User: The target is a lipocalin family protein from Flavobacteriia: MKSAKLKSLKRLTRILGLSVFLFLVACEEDPINVDDRTQWLGAWVCNETSGDFAPQSYTITVYEGVQLDEITITGLHNEGTSWTIDANVYNRQLQIPSQTVDGLTISGSGSINSTGEQVNMTFTFNDGTGADNVVAYWTR

The starting nanobody, numbered sequentially, is: EVQLQASGGGLVQAGGSLRLSCAASRSISSFLLMGWYRQAPGKQRELVASIYSNGITLYPDSVKGRFAISRDNAENTVYLQMNSLKPEDTAVYYCNTLGEYGEYFWGQGTQVTVSS

Modelled complex:
């Protein structure tokens, strides 16, 4: 019943025959090995609707990162073109792992809609003076 | 539409250097990103270098310190300087660009072979 028994790495068992094979084939087509980042890449207008500086709007740019599930986001929270953070994307979901870049700490999550035309996200930003909890959407 | 052509590949001994060029059919100053990827037989295509429109460069650890990307807007060309080459760098090298709406345009590849 444990997850490790049924879904641990590279389990090619015969217990479920074809259904286990089809499941493992789907897992072997791991989205991390497919470049799903394309719908996220490029310039966006980020609109903050809640947070200490809301309302505010500004341009961000999303680039590919080193790994196939990584992107970088430049200019989030209106920090300008020199402030770039790392994020991960998977199955239309965005995660910003907690990170500190140039003394500014950020974490967050979001999703992109099925047409790839809007991202909705929340993030927590801290410049050392307290947390700013932000709700935002991106359009283009 | 943009046409990209990678060139400058060849055979080189380990420890040697090569410079790859990627010529674009139109001004590269309008692209958000230019990049170099490589693909060895039986492997996934992997990022080698990127240069953002704001000048930030990005390298995986496998080439950091050995490879340098640069661009020349007047020549509509992006370069990859490859130093201290290793047999593991053997691959077909491709350049690409990122359009404003997140779409990639890819060039034809150039073969790099590093002999031991």
């Amino acid at each position: 019943m444990k997850s490790a028994k049924l879904k641990s790495l590279k389990r090619l068992t015969r217990i479920l025959g074809l259904s286990v094979f089809l499941f493992l084939v789907a897992c072997e087509e791991d989205p991390i090995n497919v470049d799903d980042r394309t719908q996220w890449l490029g310039a966006w207008v980020c609109n903050e609707t809640s947070g200490d500086f809301a309302p505010q709007s500004y341009t961000i740019t999303v680039y590919e990162g080193v790994q196939l599930d990584e992107i970088t986001i430049t200019g989030l929270h209106n920090e300008g073109t020199s402030w770039t953070i790392d994020a991960n994307v998977y199955n239309r979901q965005l995660q910003i792992p907690s990170q500190t870049v140039d003394g500014l700490t950020i974490s967050g999550s979001g999703s992109i809609n099925s047409t790839g035309e809007q991202v909705n996200m929340t993030f927590t930003f801290n410049d050392g003076t307290g947390a700013d909890n932000v709700v935002a959407y991106w359009t283009r | 539409e943009v046409q990209l052509q990678a060139s400058g590949g060849g055979l080189v001994q380990a420890g040697g250097s090569l410079r790859l060029s990627c010529a674009a059919s139109r001004s590269i100053s309008s692209f958000l990103l230019m990049g170099w990827y490589r693909q060895a037989p039986g492997k996934q295509r992997e990022l080698v270098a990127s240069i953002y429109s704001n000048g930030i460069t990005l390298y995986p650890d496998s080439v950091k310190g050995r490879f340098a990307i640069s661009r020349d807007n007047a020549e509509n060309t992006v370069y990859l300087q490859m130093n201290s080459l290793k047999p593991e760098d053997t691959a077909v090298y491709y350049c690409n660009t990122l359009g404003e709406y997140g779409e990639y345009f890819w060039g034809q590849g150039t073969q790099v072979t590093v002999s031991s």

Expert: All structures and outcomes here are computed predictions, untested by experiment.

User: Does Ser53Gln strengthen or weaken the complex?

Expert: It is predicted to strengthen it, and this design becomes the incumbent. In CDR2, Ser53 hydrogen-bonds to the target's Tyr63, whereas glutamine only grazes that residue. The contacts do not explain the gain.

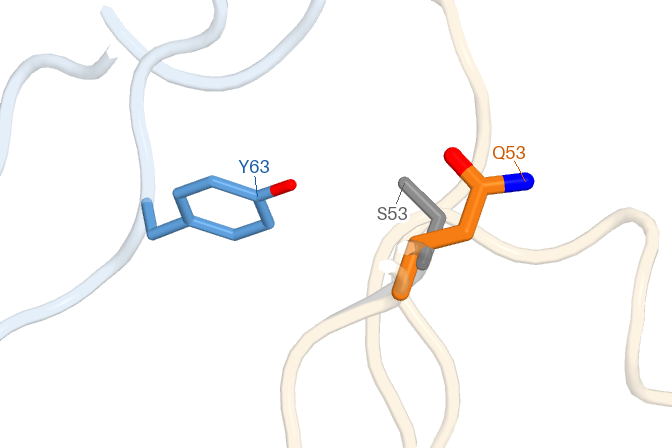
Ser53Gln beside target Tyr63, with the old side chain gray, the new one orange and target residues blue. These views use one predicted model apiece and draw its polar contacts as dashes; the text goes by what most predictions agree on, which may be fewer bonds.

User: Judge Tyr59Ser: does binding drop?

Expert: Yes, predicted binding drops sharply. Tyr59 in CDR2 only brushes the target's Val66, yet serine leaves no reliable pose. The ring may support the nanobody's own structure, and it stays.

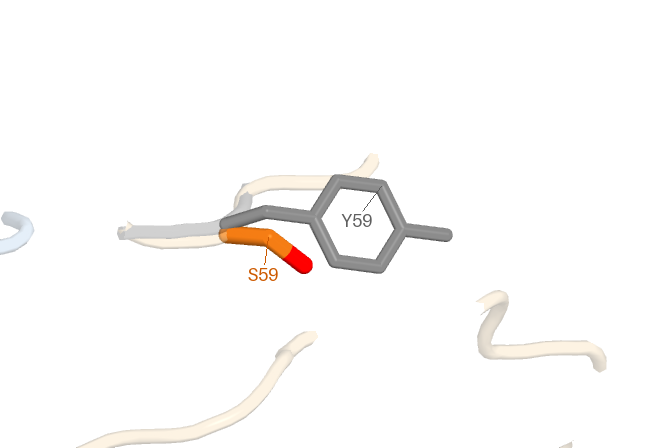
Tyr59Ser laid onto the incumbent's pose, with no target residue close enough to draw.

User: How does Gly102Tyr change binding?

Expert: It erodes predicted binding. Gly102 in CDR3 makes a backbone-to-backbone hydrogen bond with the target's Leu41, while the tyrosine design has no dependable placement. A side chain may crowd this close approach.

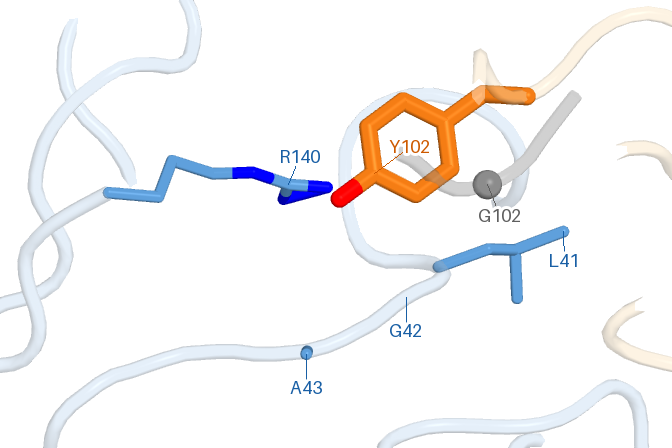
Gly102Tyr near target Leu41, Gly42, Ala43 and Arg140.

User: Is Gly102Asn predicted to bind more strongly?

Expert: No, it appears to bind far more weakly. This smaller, polar replacement also leaves the pose uncertain, so the loop may need glycine's backbone freedom as well as its size. Gly102 remains.

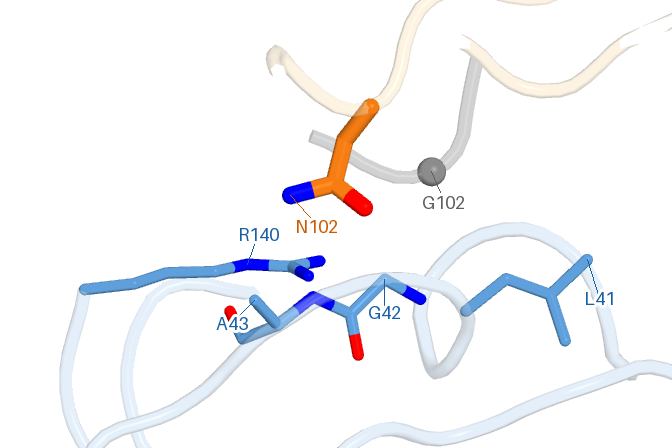
Gly102Asn laid onto the incumbent's pose, near target Leu41, Gly42, Ala43 and Arg140.

User: Does Tyr52Asp strengthen or weaken the complex?

Expert: It weakens the modelled complex greatly. Tyr52 in CDR2 rests against the target's Tyr63 and hydrogen-bonds to its Thr72 and Glu64 backbone. Aspartate gives no convincing pose, perhaps because it lacks the ring and brings negative charge near Glu64.

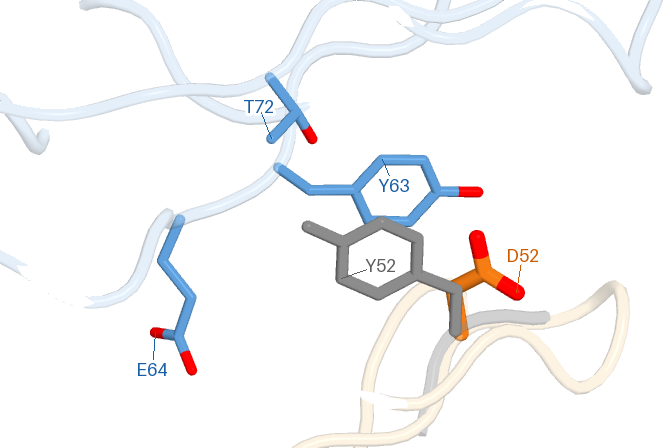
Tyr52Asp laid onto the incumbent's pose, near target Tyr63, Glu64 and Thr72.

User: Judge Asn54Gly: does binding drop?

Expert: Yes, it is expected to drop steeply. Asn54 in CDR2 hydrogen-bonds to the backbone of the target's Thr81. Glycine has no side chain to offer and may loosen the loop, and no clear pose emerges.

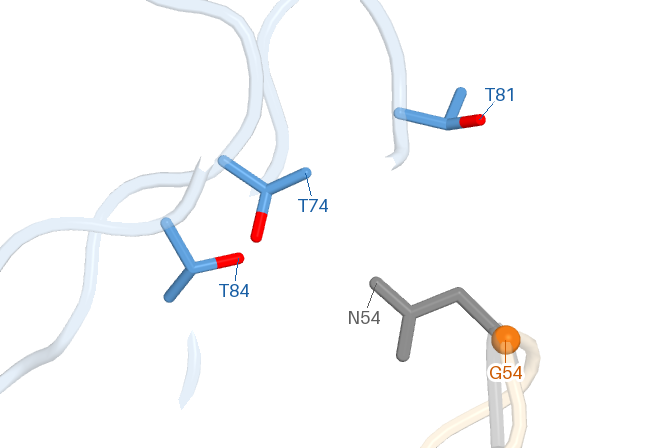
Asn54Gly laid onto the incumbent's pose, near target Thr74, Thr81 and Thr84.

User: How does Tyr101Gly change binding?

Expert: It boosts predicted binding and joins Gln53 in the incumbent. Both tyrosine and glycine at this CDR3 position merely skim the target's Leu41 and Arg140, so the contacts offer no explanation. Added flexibility might help the loop settle.

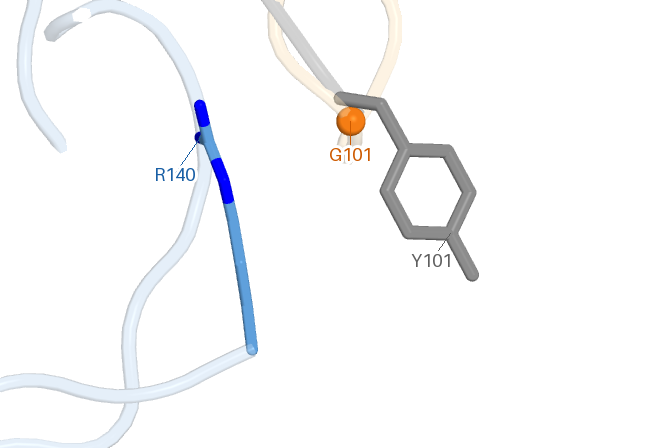
Tyr101Gly near target Arg140.

User: Is Leu33Thr predicted to bind more strongly?

Expert: Yes, it appears to bind much more strongly, making this the incumbent. Leu33 in CDR1 lies against the target's Tyr63. Threonine keeps that contact and also packs against and hydrogen-bonds to the target's Glu64. The nanobody's Leu32 gains contact with Tyr63, although its Tyr37 loses a hydrogen bond to Glu64. Threonine's methyl and hydroxyl seem well suited to a ring beside a carboxylate.

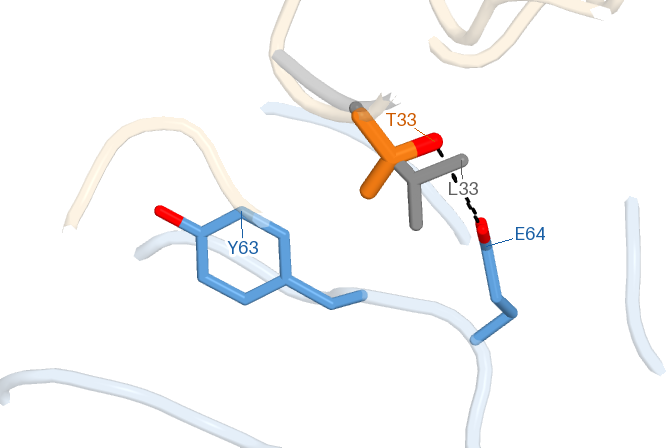
Leu33Thr near target Tyr63 and Glu64, with the old binder laid onto the new pose.

User: Does Gly99Asp strengthen or weaken the complex?

Expert: It does neither appreciably in the prediction, so the incumbent stands. Like glycine, aspartate at this CDR3 position hardly meets the target's Gly42, and its charge apparently finds no partner.

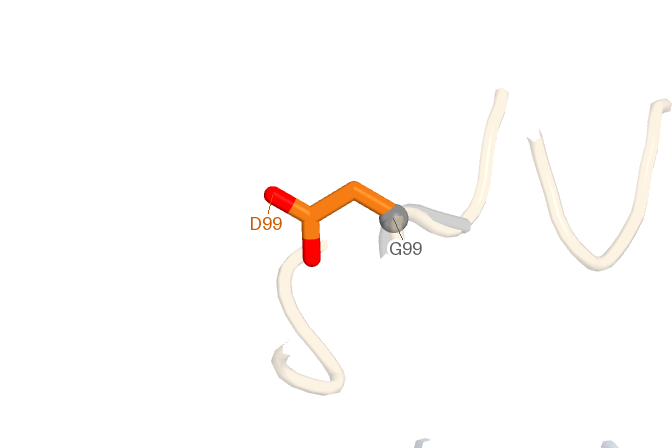
Gly99Asp, with the old binder laid onto the new pose and no target residue close enough to draw.

User: Judge Gly102Trp: does binding drop?

Expert: Yes, computed binding drops heavily. By now Gly102 only lightly touches the target's Thr38, Leu41, Gly42 and Arg140. Tryptophan presses against Gly42, Ala43 and Arg140, but the nanobody's Leu32 loses its packing on the target's Gly42, Thr61 and Tyr63. The ring seems to gain contact at CDR1's expense.

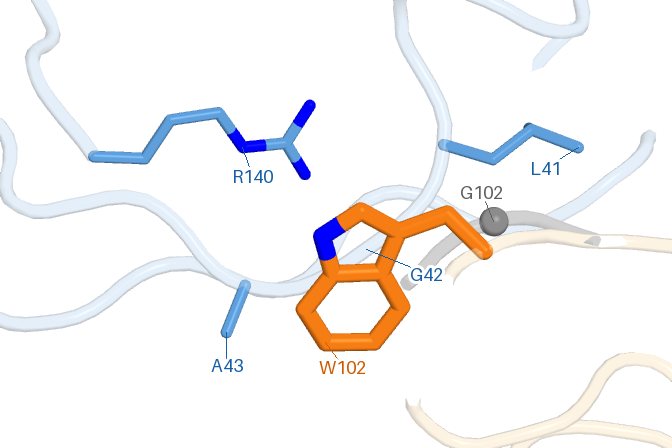
Gly102Trp near target Leu41, Gly42, Ala43 and Arg140, with the old binder laid onto the new pose.

User: How does Thr33Asn change binding?

Expert: It lowers predicted binding, so threonine stays. Asparagine still meets the target's Tyr63 but neither packs against nor hydrogen-bonds to Glu64. The nanobody's Leu32 trades packing on Tyr63 for a backbone hydrogen bond, and its Leu47 leaves the target's Val66. Polarity alone seems insufficient without threonine's shape.

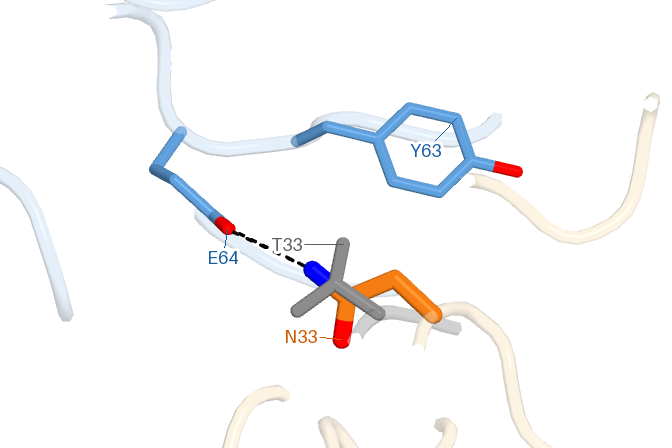
Thr33Asn near target Tyr63 and Glu64.

User: Is Ser50Ile predicted to bind more strongly?

Expert: No, it appears to bind much more weakly. Ser50 in CDR2 hydrogen-bonds to the target's Glu64, which isoleucine can only lean against. The nanobody also loses Leu32's packing on Tyr63 and Thr33's on Glu64. Hydrophobic bulk probably crowds the carboxylate while depriving it of a donor.

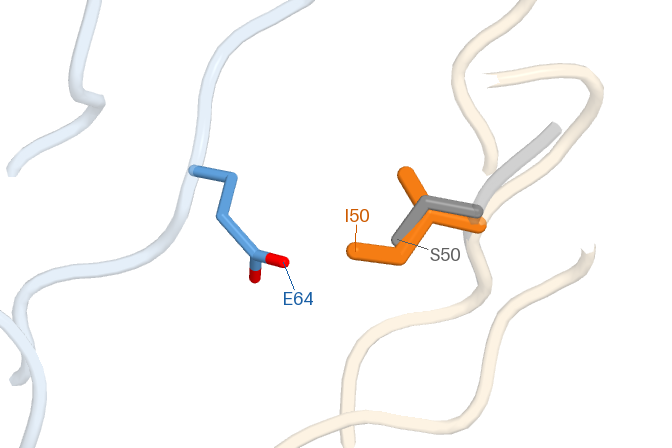
Ser50Ile beside target Glu64.

User: Does Tyr52Gln strengthen or weaken the complex?

Expert: It weakens the predicted complex. Glutamine keeps contact with the target's Tyr63 but gives up tyrosine's packing on Thr72 and its hydrogen bonds to Thr72 and the Glu64 backbone. The nanobody's Leu32, Thr33 and Leu47 also lose packing. Together with the aspartate result, this suggests that tyrosine's ring and reach matter.

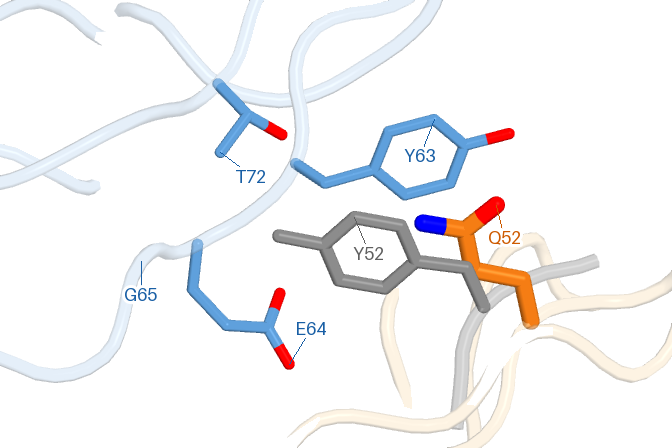
Tyr52Gln near target Tyr63, Glu64, Gly65 and Thr72.

User: Judge Tyr104Ile: does binding drop?

Expert: Yes, modelled binding falls a long way. Tyr104 in CDR3 nestles against the target's Thr38, Leu41 and Glu64 and hydrogen-bonds to Glu64. Isoleucine yields no trustworthy pose, plausibly because it has neither the broad ring nor the hydroxyl.

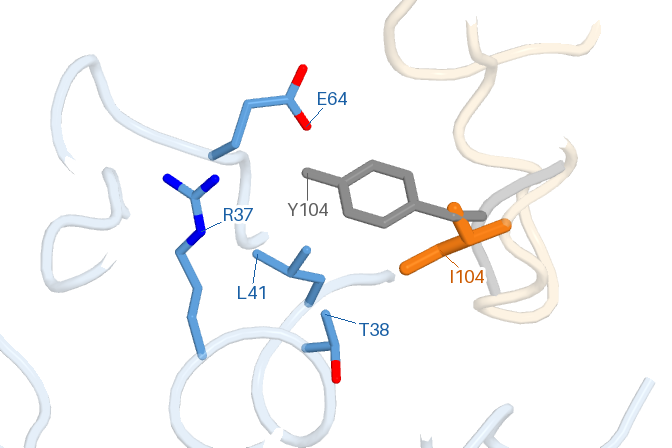
Tyr104Ile laid onto the incumbent's pose, near target Arg37, Thr38, Leu41 and Glu64.

User: How does Leu58Arg change binding?

Expert: It reduces predicted binding, so leucine stays. Leu58 in CDR2 covers the target's Gly65 and Val66. Arginine keeps the Val66 contact and adds a hydrogen bond to Thr72 and a salt bridge with Asp86. However, the pose shifts: the nanobody's Ser50 and Tyr104 lose their hydrogen bonds to Glu64, and Thr33 leaves Tyr63. Those losses seem to outweigh the new bonds.

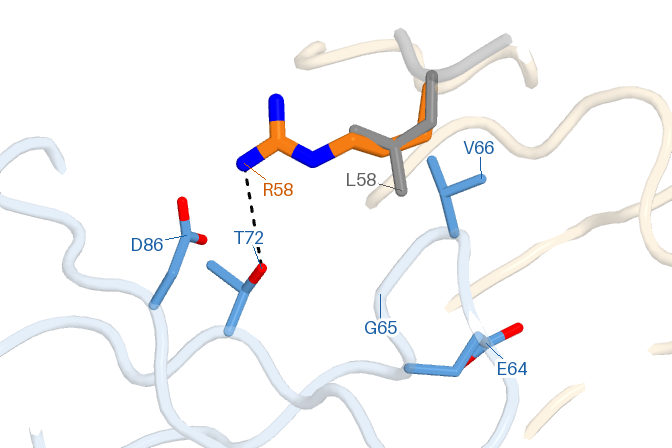
Leu58Arg near target Glu64, Gly65, Val66, Thr72 and Asp86.

User: Which design is best overall?

Expert: The incumbent carrying Ser53Gln, Tyr101Gly and Leu33Thr has a confidently modelled interface and is predicted to bind far better than the start: EVQLQASGGGLVQAGGSLRLSCAASRSISSFLTMGWYRQAPGKQRELVASIYQNGITLYPDSVKGRFAISRDNAENTVYLQMNSLKPEDTAVYYCNTLGEGGEYFWGQGTQVTVSS

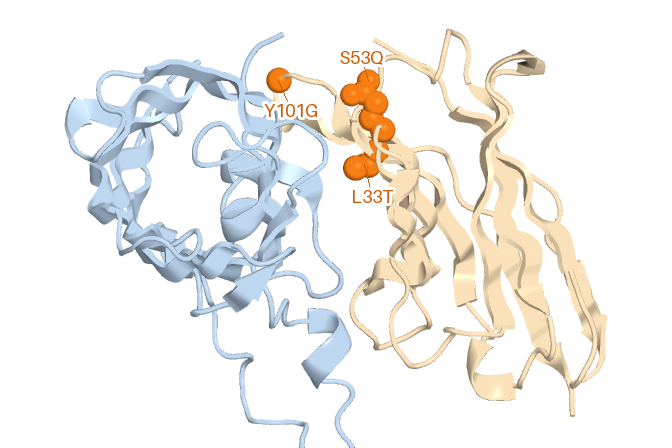
The final complex, with the target pale blue, the nanobody pale orange and the changed side chains as orange spheres.

User: What does this target want from a binder?

Expert: The predictions favor hydroxyl groups around the target's Glu64, supplied by the nanobody's Thr33, Ser50 and Tyr104. They also favor aromatic packing, with Tyr52 against the target's Tyr63 and Thr72, and Tyr104 against its Thr38 and Leu41. Nanobody leucines provide the surrounding nonpolar contact: Leu32 on Gly42, Thr61 and Tyr63, Leu47 and Leu58 on Val66, and Leu98 on Leu41.

Elsewhere in the nanobody, they favor glycine at 101 and 102, glutamine at 53, and keeping Asn54 and Tyr59, though neither is a main contact in the final model. They disfavor hydrophobic bulk at 50, removing the tyrosine at 52 or 104, adding a side chain at 102, and gaining a salt bridge at the cost of the hydrogen bonds to the target's Glu64.